Student: What surface does this nanobody cover on its target, an RNA-binding S4 domain-containing protein from Mesoaciditogaceae?

The target: MRLDKFLKISGIIRRRTVSQEVIELGGVTKDGRTLKPSYEVKVGDLLTVRMKNETVQIKITAIPLGNVRGSYFEIVSQKANGGELD

The starting nanobody: QVQLVESGGGLVQPGGSLRLSCAASGFEIQNYYMGWYRQAPGKQRELVARFATAATPKYADSVKGRFTISGDNAKNTVYLQMNSLKPEDTAVYYCNARDRLVFYGEEPDDYWGQGTQVTVSS

This is the structural model for those sequences.
Amino acid sequence: MRLDKFLKISGIIRRRTVSQEVIELGGVTKDGRTLKPSYEVKVGDLLTVRMKNETVQIKITAIPLGNVRGSYFEIVSQKANGGELD
Amino acid sequence: QVQLVESGGGLVQPGGSLRLSCAASGFEIQNYYMGWYRQAPGKQRELVARFATAATPKYADSVKGRFTISGDNAKNTVYLQMNSLKPEDTAVYYCNARDRLVFYGEEPDDYWGQGTQVTVSS
Repeated sequence: MRLDKFLKISGIIRRRTVSQEVIELGGVTKDGRTLKPSYEVKVGDLLTVRMKNETVQIKITAIPLGNVRGSYFEIVSQKANGGELD
Repeated sequence: QVQLVESGGGLVQPGGSLRLSCAASGFEIQNYYMGWYRQAPGKQRELVARFATAATPKYADSVKGRFTISGDNAKNTVYLQMNSLKPEDTAVYYCNARDRLVFYGEEPDDYWGQGTQVTVSS
């Protein structure tokens, strides 16, 4: 499954246009390498996602077989971006 | 159909303990900043404690060392263990969920429970 589709279906990025834009701006990396929207996501992938207030590392636990709701990742680490959390 | 259901409030003597629970439905708590806020009569609502999966919990200075926030992702529930309670802890305690998976140009969802009364009195 493409990375941009995974982020939408998993609920990490709720809006389609934001998903492609975030990835194209280098907001998703694996082993320090920026991923493309077309990257094929695999179970066990450890991805770093830069968000507004924090950067999280996620582990992929399953690949969606469609638009099925479910748990597809776990947040395994976090660093605050120094912003206010309230 | 997001829902936050609080429980565990009540009347307790000074020095006593209570455990508040916030059961969440309609979302996974790992994707949210989960927090407890409190509001005493005539005062502004204040943050008591904040929990997020894989992050260090944060506490108001007035409760550090006495209160502990924790989360159970499997039960989709957040807890506030309140020890060594004081009369100044008397308030309505609110569970809060704020979306943590927020990118530029997005407004986070923000959800509140109904509140549970905690009264610390002799």

Tutor: It covers loops, part of a helix and neighboring strands, where hydrophobic and charged side chains mingle. Numbering runs sequentially along each chain, without an antibody scheme. All structures and binding outcomes here are computed, not measured.

Student: What does E28D/N31L do in CDR1?

Tutor: It is predicted to improve binding and becomes the working design. Asn31 only grazed the target, whereas Leu31 rests against target Gly11, Ile12 and Phe73. Binder Gln30 also gains contact with target Ile75, while position 28 stays peripheral. Leucine plausibly suits this nonpolar patch, though neither edit is tested alone.

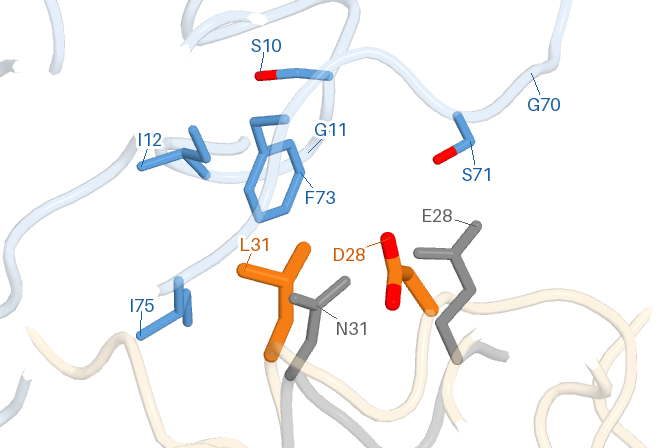
E28D/N31L near target Gly11, Ile12 and Phe73, with old side chains gray, new ones orange and target residues blue. Dashes in these pictures mark polar contacts in a single prediction; the text follows the consensus of the predictions, so the two can differ.

Student: And R100E, in CDR3?

Tutor: Computed binding goes down sharply. Arg100 formed a salt bridge with target Glu54, and the mutant has no reliable placement. Facing an acid with another acid probably turns attraction into repulsion.

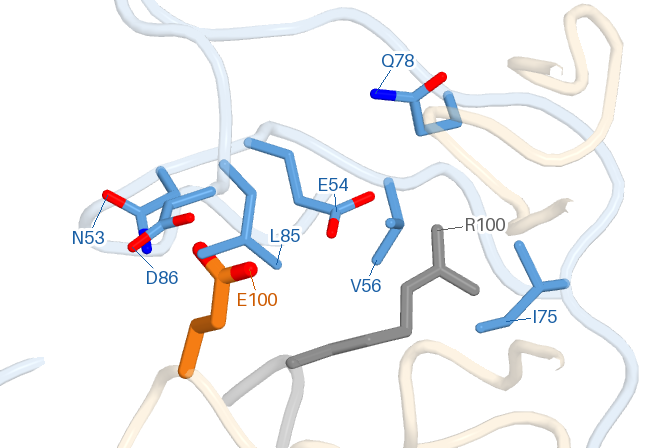
R100E laid onto the earlier pose, near target Glu54 and Ile75.

Student: What about R100G/F103R, both in CDR3?

Tutor: This mutant comes out far behind in the prediction, with no trustworthy binding geometry. Glycine cannot bridge to target Glu54, and arginine puts a charge where Phe103 lay against target Ile13, Val18, Val22 and Met51. Either could hurt.

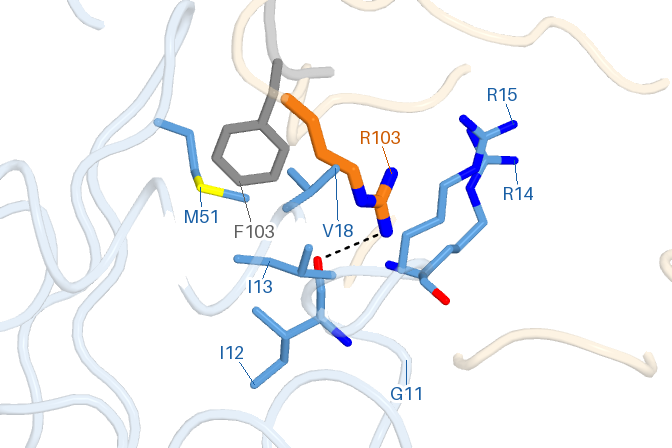
F103R near target Ile13, Val18 and Met51.

Student: How does G26R fare in CDR1?

Tutor: Predicted binding is essentially unchanged, so the working design keeps glycine. Both residues merely brush target Arg69, suggesting this position contributes little.

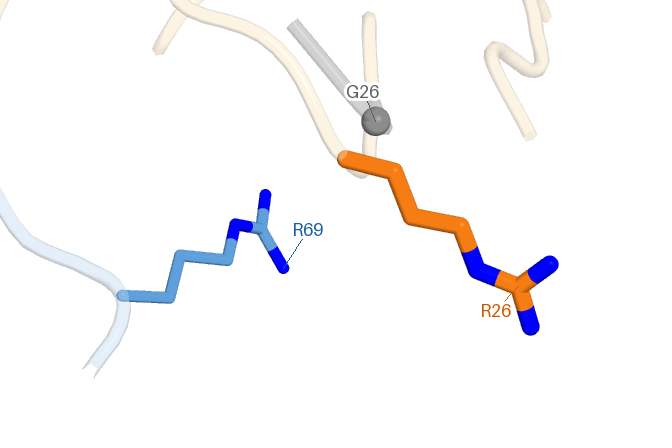
G26R beside target Arg69.

Student: What happens with L101W in CDR3?

Tutor: It is predicted to boost binding greatly and joins the working design. Leu101 leaned on target Met51; Trp101 spreads across Ile12, Met51, Glu54, Val56 and Ile75 and hydrogen-bonds to Glu54. Its broad ring and polar NH seem suited to a hydrophobic patch with an acidic edge. Binder Thr53 gains contact with target Ile75, while binder Tyr33 loses target Glu54 and Leu85.

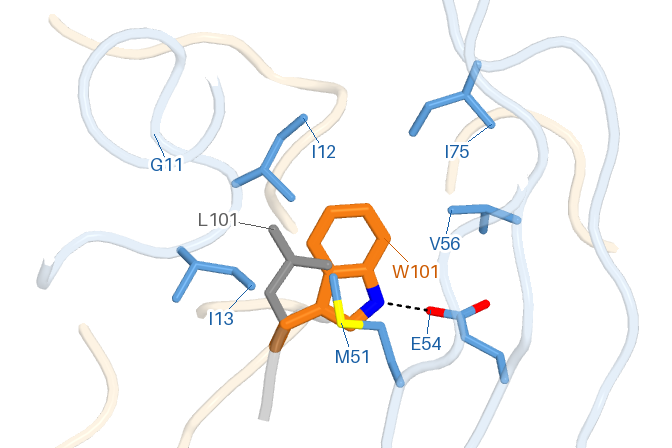
L101W among target Ile12, Met51, Glu54, Val56 and Ile75.

Student: And F103I/Y104F, in the same loop?

Tutor: Computed binding drops steeply. Ile103 keeps target Val18 and Met51 but trades Ile13 for Val22, and position 104 makes no lasting contact either way. These modest changes don't explain so large a loss.

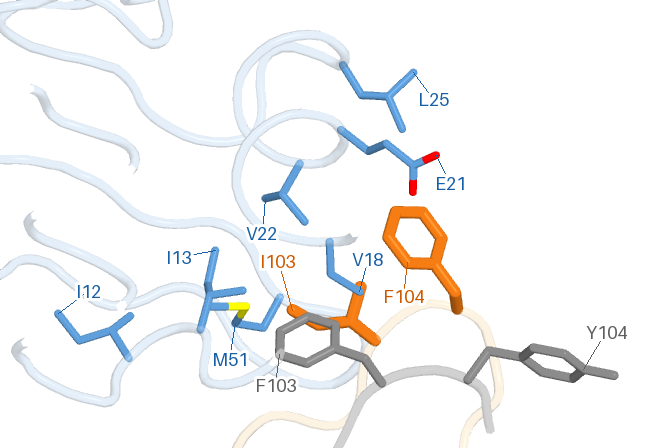
F103I/Y104F near target Ile13, Val18, Val22 and Met51.

Student: What of Y32F/E106D, in CDR1 and CDR3?

Tutor: The pair is predicted to impair binding severely, leaving the complex uncertain. Tyr32 only skimmed target Arg14, while Glu106 formed a salt bridge with target Arg15. The shorter aspartate may not reach, though losing the tyrosine hydroxyl could also matter.

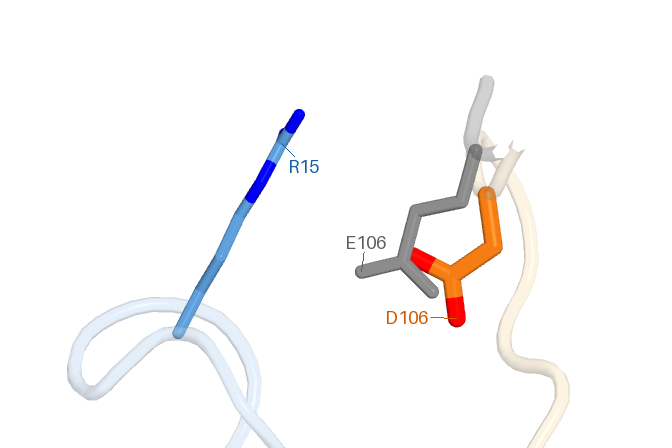
E106D laid onto the earlier pose, beside target Arg15.

Student: How about G26D/W101D?

Tutor: It falls far behind in the prediction. Position 26 still just brushes target Arg69. Asp101 hydrogen-bonds to target Asn53 and nearby backbone, but loses Ile12, Val56 and Ile75 and sits near the like-charged Glu54. The binder shifts, and CDR2 loses contact with target Ile75, Ser77 and Gln78. The new polar bonds apparently cannot replace the ring.

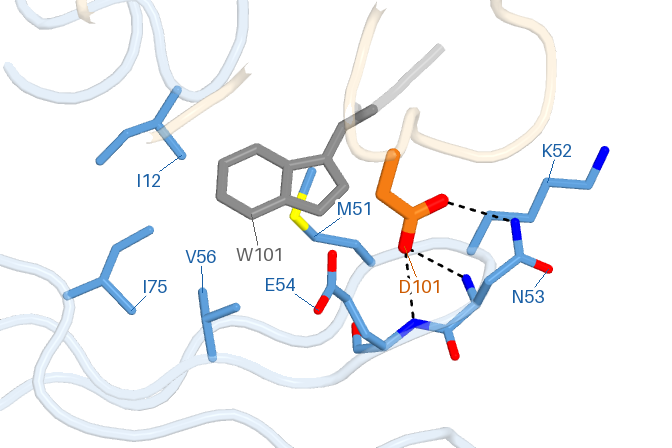
W101D near target Met51, Asn53 and Glu54.

Student: What does T56E/F103I do, across CDR2 and CDR3?

Tutor: Computed binding goes down substantially. Binder position 56 has no persistent contact before or after. Ile103 holds target Ile13 but loses Val18 and Met51, and that thinner coverage may contribute.

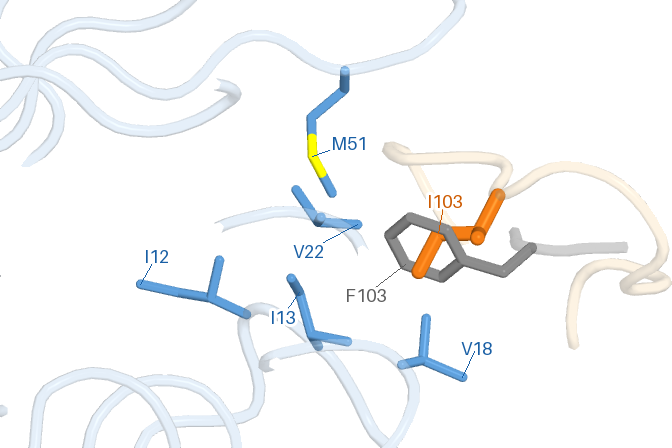
F103I near target Ile13, Val18 and Met51.

Student: And T53V/F103I?

Tutor: It is predicted to diminish binding greatly. In CDR2, Val53 only grazes target Ile75, where threonine rested, and binder Ala55 loses target Gln78. Ile103 retains only target Val18. Both loops seem to loosen, so the cost cannot be assigned to one edit.

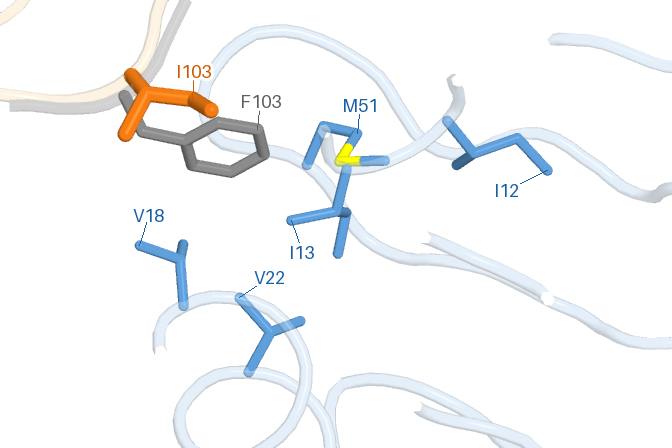
F103I near target Ile12, Ile13 and Val18.

Student: What about T53V/W101L?

Tutor: The prediction puts it far behind. Val53 again slips from target Ile75. Leu101 touches target Met51, Glu54 and Val56, but lacks tryptophan's hydrogen bond and its reach to Ile12 and Ile75. Binder Tyr33 regains its bond to target Glu54, and binder Val102 and Tyr104 engage target Lys52, apparently without compensating. This fits the earlier comparison of leucine and tryptophan.

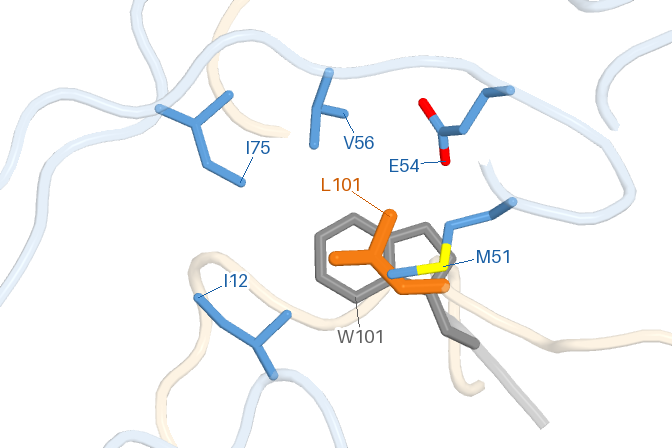
W101L among target Ile12, Met51, Glu54, Val56 and Ile75.

Student: How does L31S/F103L fare?

Tutor: Computed binding falls heavily, and no dependable pose emerges. Small, polar serine replaces the leucine covering target Gly11, Ile12 and Phe73, while position 103 loses the ring that met target Ile13, Val18 and Met51. Weakening both hydrophobic contacts together may be too costly.

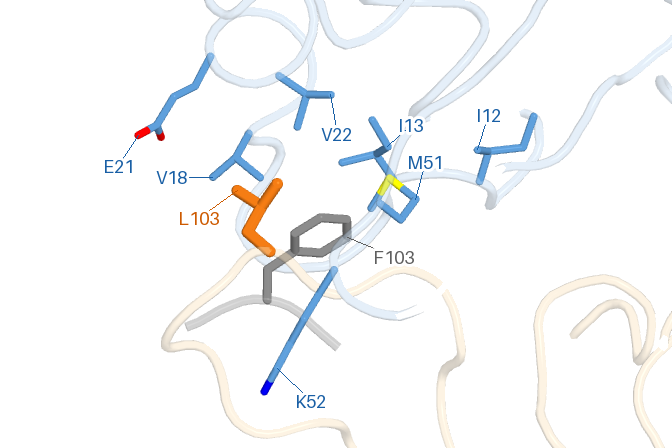
F103L near target Ile13, Val18 and Met51.

Student: And E107D/D109E, which preserves CDR3's charge?

Tutor: It is predicted to impair binding greatly. Position 107 has no stable contact in either form, but Glu109 loses the salt bridge Asp109 made with target Arg14. Side-chain length may matter as well as charge.

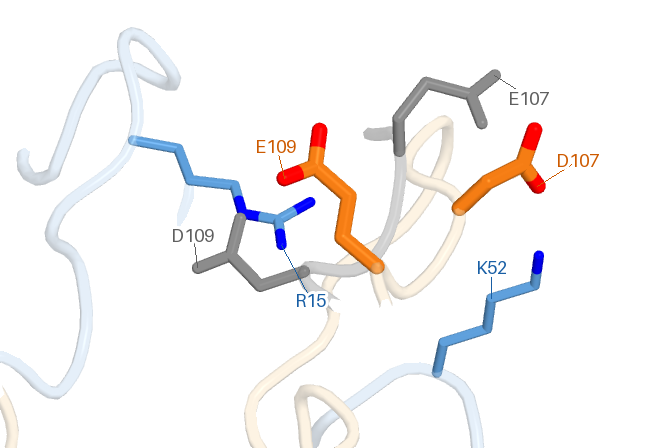
E107D/D109E with the old binder laid onto the new pose, showing target Arg15 and Lys52.

Student: What happens with V102P/F103I?

Tutor: This mutant comes out ahead in the prediction and becomes the working design. Ile103 keeps target Val18 and exchanges Ile13 and Met51 for Arg15, while binder Trp101 loses target Ile75. Neither valine nor proline at 102 holds a lasting contact, so the contacts don't explain the gain. Proline restricts the backbone and may shape the loop to suit isoleucine, which fared poorly with other partners, but neither edit is isolated.

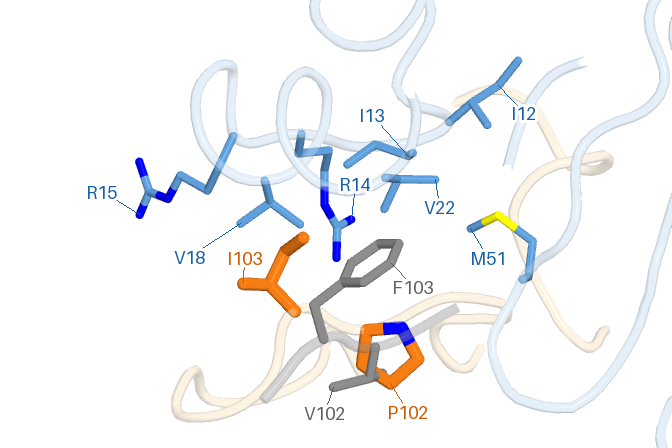
V102P/F103I near target Ile13, Arg15, Val18 and Met51.

Student: What about W101F/I103P?

Tutor: Computed binding goes down steeply. Phe101 trades target Ile12 for Ile75 and cannot hydrogen-bond to Glu54, although binder Tyr33 now does. Pro103 gives up target Arg15 and Val18, only skimming Arg14, and binder Gln30 and Thr53 no longer rest against target Ile75. Both edits plausibly worsen the fit.

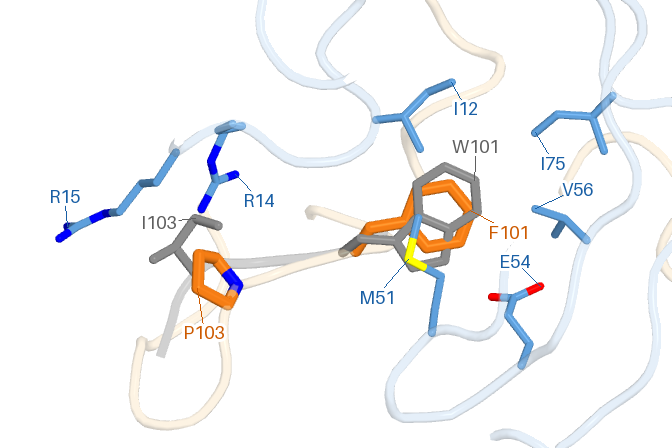
W101F/I103P near target Ile12, Arg14, Arg15 and Glu54.

Student: And P102L/I103M?

Tutor: It is predicted to diminish binding considerably. Leu102 adds a backbone hydrogen bond with target Lys52, and Met103 touches target Val18, Val22 and Met51 but leaves Arg15. The contacts offer no clear explanation; greater loop flexibility is one possibility.

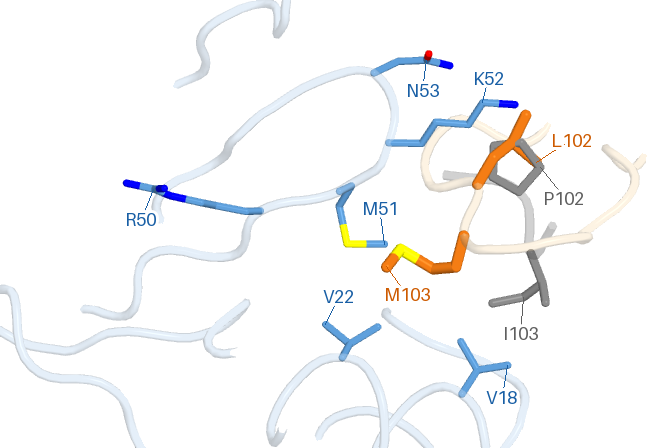
P102L/I103M with the old binder laid onto the new pose, near target Val18, Val22, Met51 and Lys52.

Student: How does Q30L/W101I fare?

Tutor: It lands far behind in the prediction, with no credible placement. Leucine's side chain cannot make Gln30's hydrogen bonds to the backbone of target Phe73 and Ile75. Isoleucine lacks Trp101's breadth and its bond to target Glu54. Either loss could be responsible.

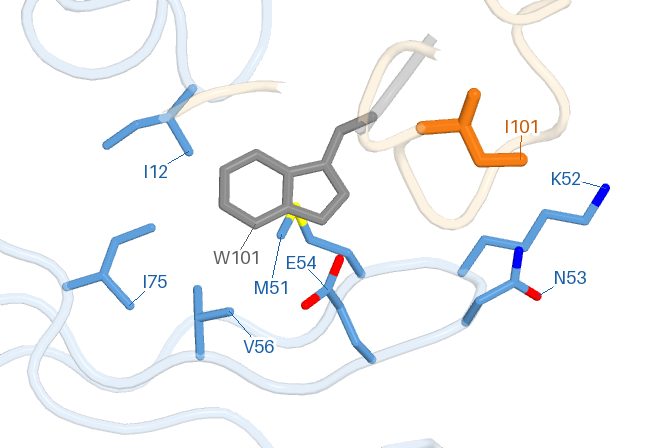
W101I near target Ile12, Met51, Glu54 and Val56.

Student: Which design is best overall?

Tutor: The one carrying E28D/N31L/L101W/V102P/F103I. It is predicted to bind far better than the start, with a confidently modelled interface.

Its sequence: QVQLVESGGGLVQPGGSLRLSCAASGFDIQLYYMGWYRQAPGKQRELVARFATAATPKYADSVKGRFTISGDNAKNTVYLQMNSLKPEDTAVYYCNARDRWPIYGEEPDDYWGQGTQVTVSS

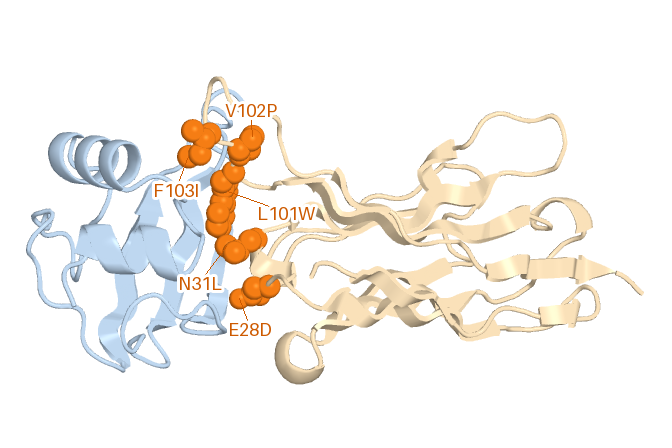
The final complex, with the target pale blue, the binder pale orange and side chains that differ from the start as orange spheres.

Student: So what does this target want from a binder?

Tutor: The clearest preferences in the predictions are tryptophan at binder position 101, covering target Ile12, Met51 and Val56 while bonding to Glu54, and arginine at 100, pairing with that same acid.

With less certainty, they favor hydrophobic Leu31 over target Gly11, Ile12 and Phe73, and polar Gln30 along the strand's backbone. CDR2's small Thr53, Ala54 and Ala55 meet target Ile75, Ser77 and Gln78. Binder Asp99 and Asp109 pair with target Arg14, and binder Glu106 with target Arg15. At 103 the predictions favor a hydrophobic side chain against target Val18, with isoleucine coming out ahead only beside Pro102.

They argue against acids facing target Glu54, smaller residues at binder position 101, and treating aspartate and glutamate as interchangeable near the target's arginines.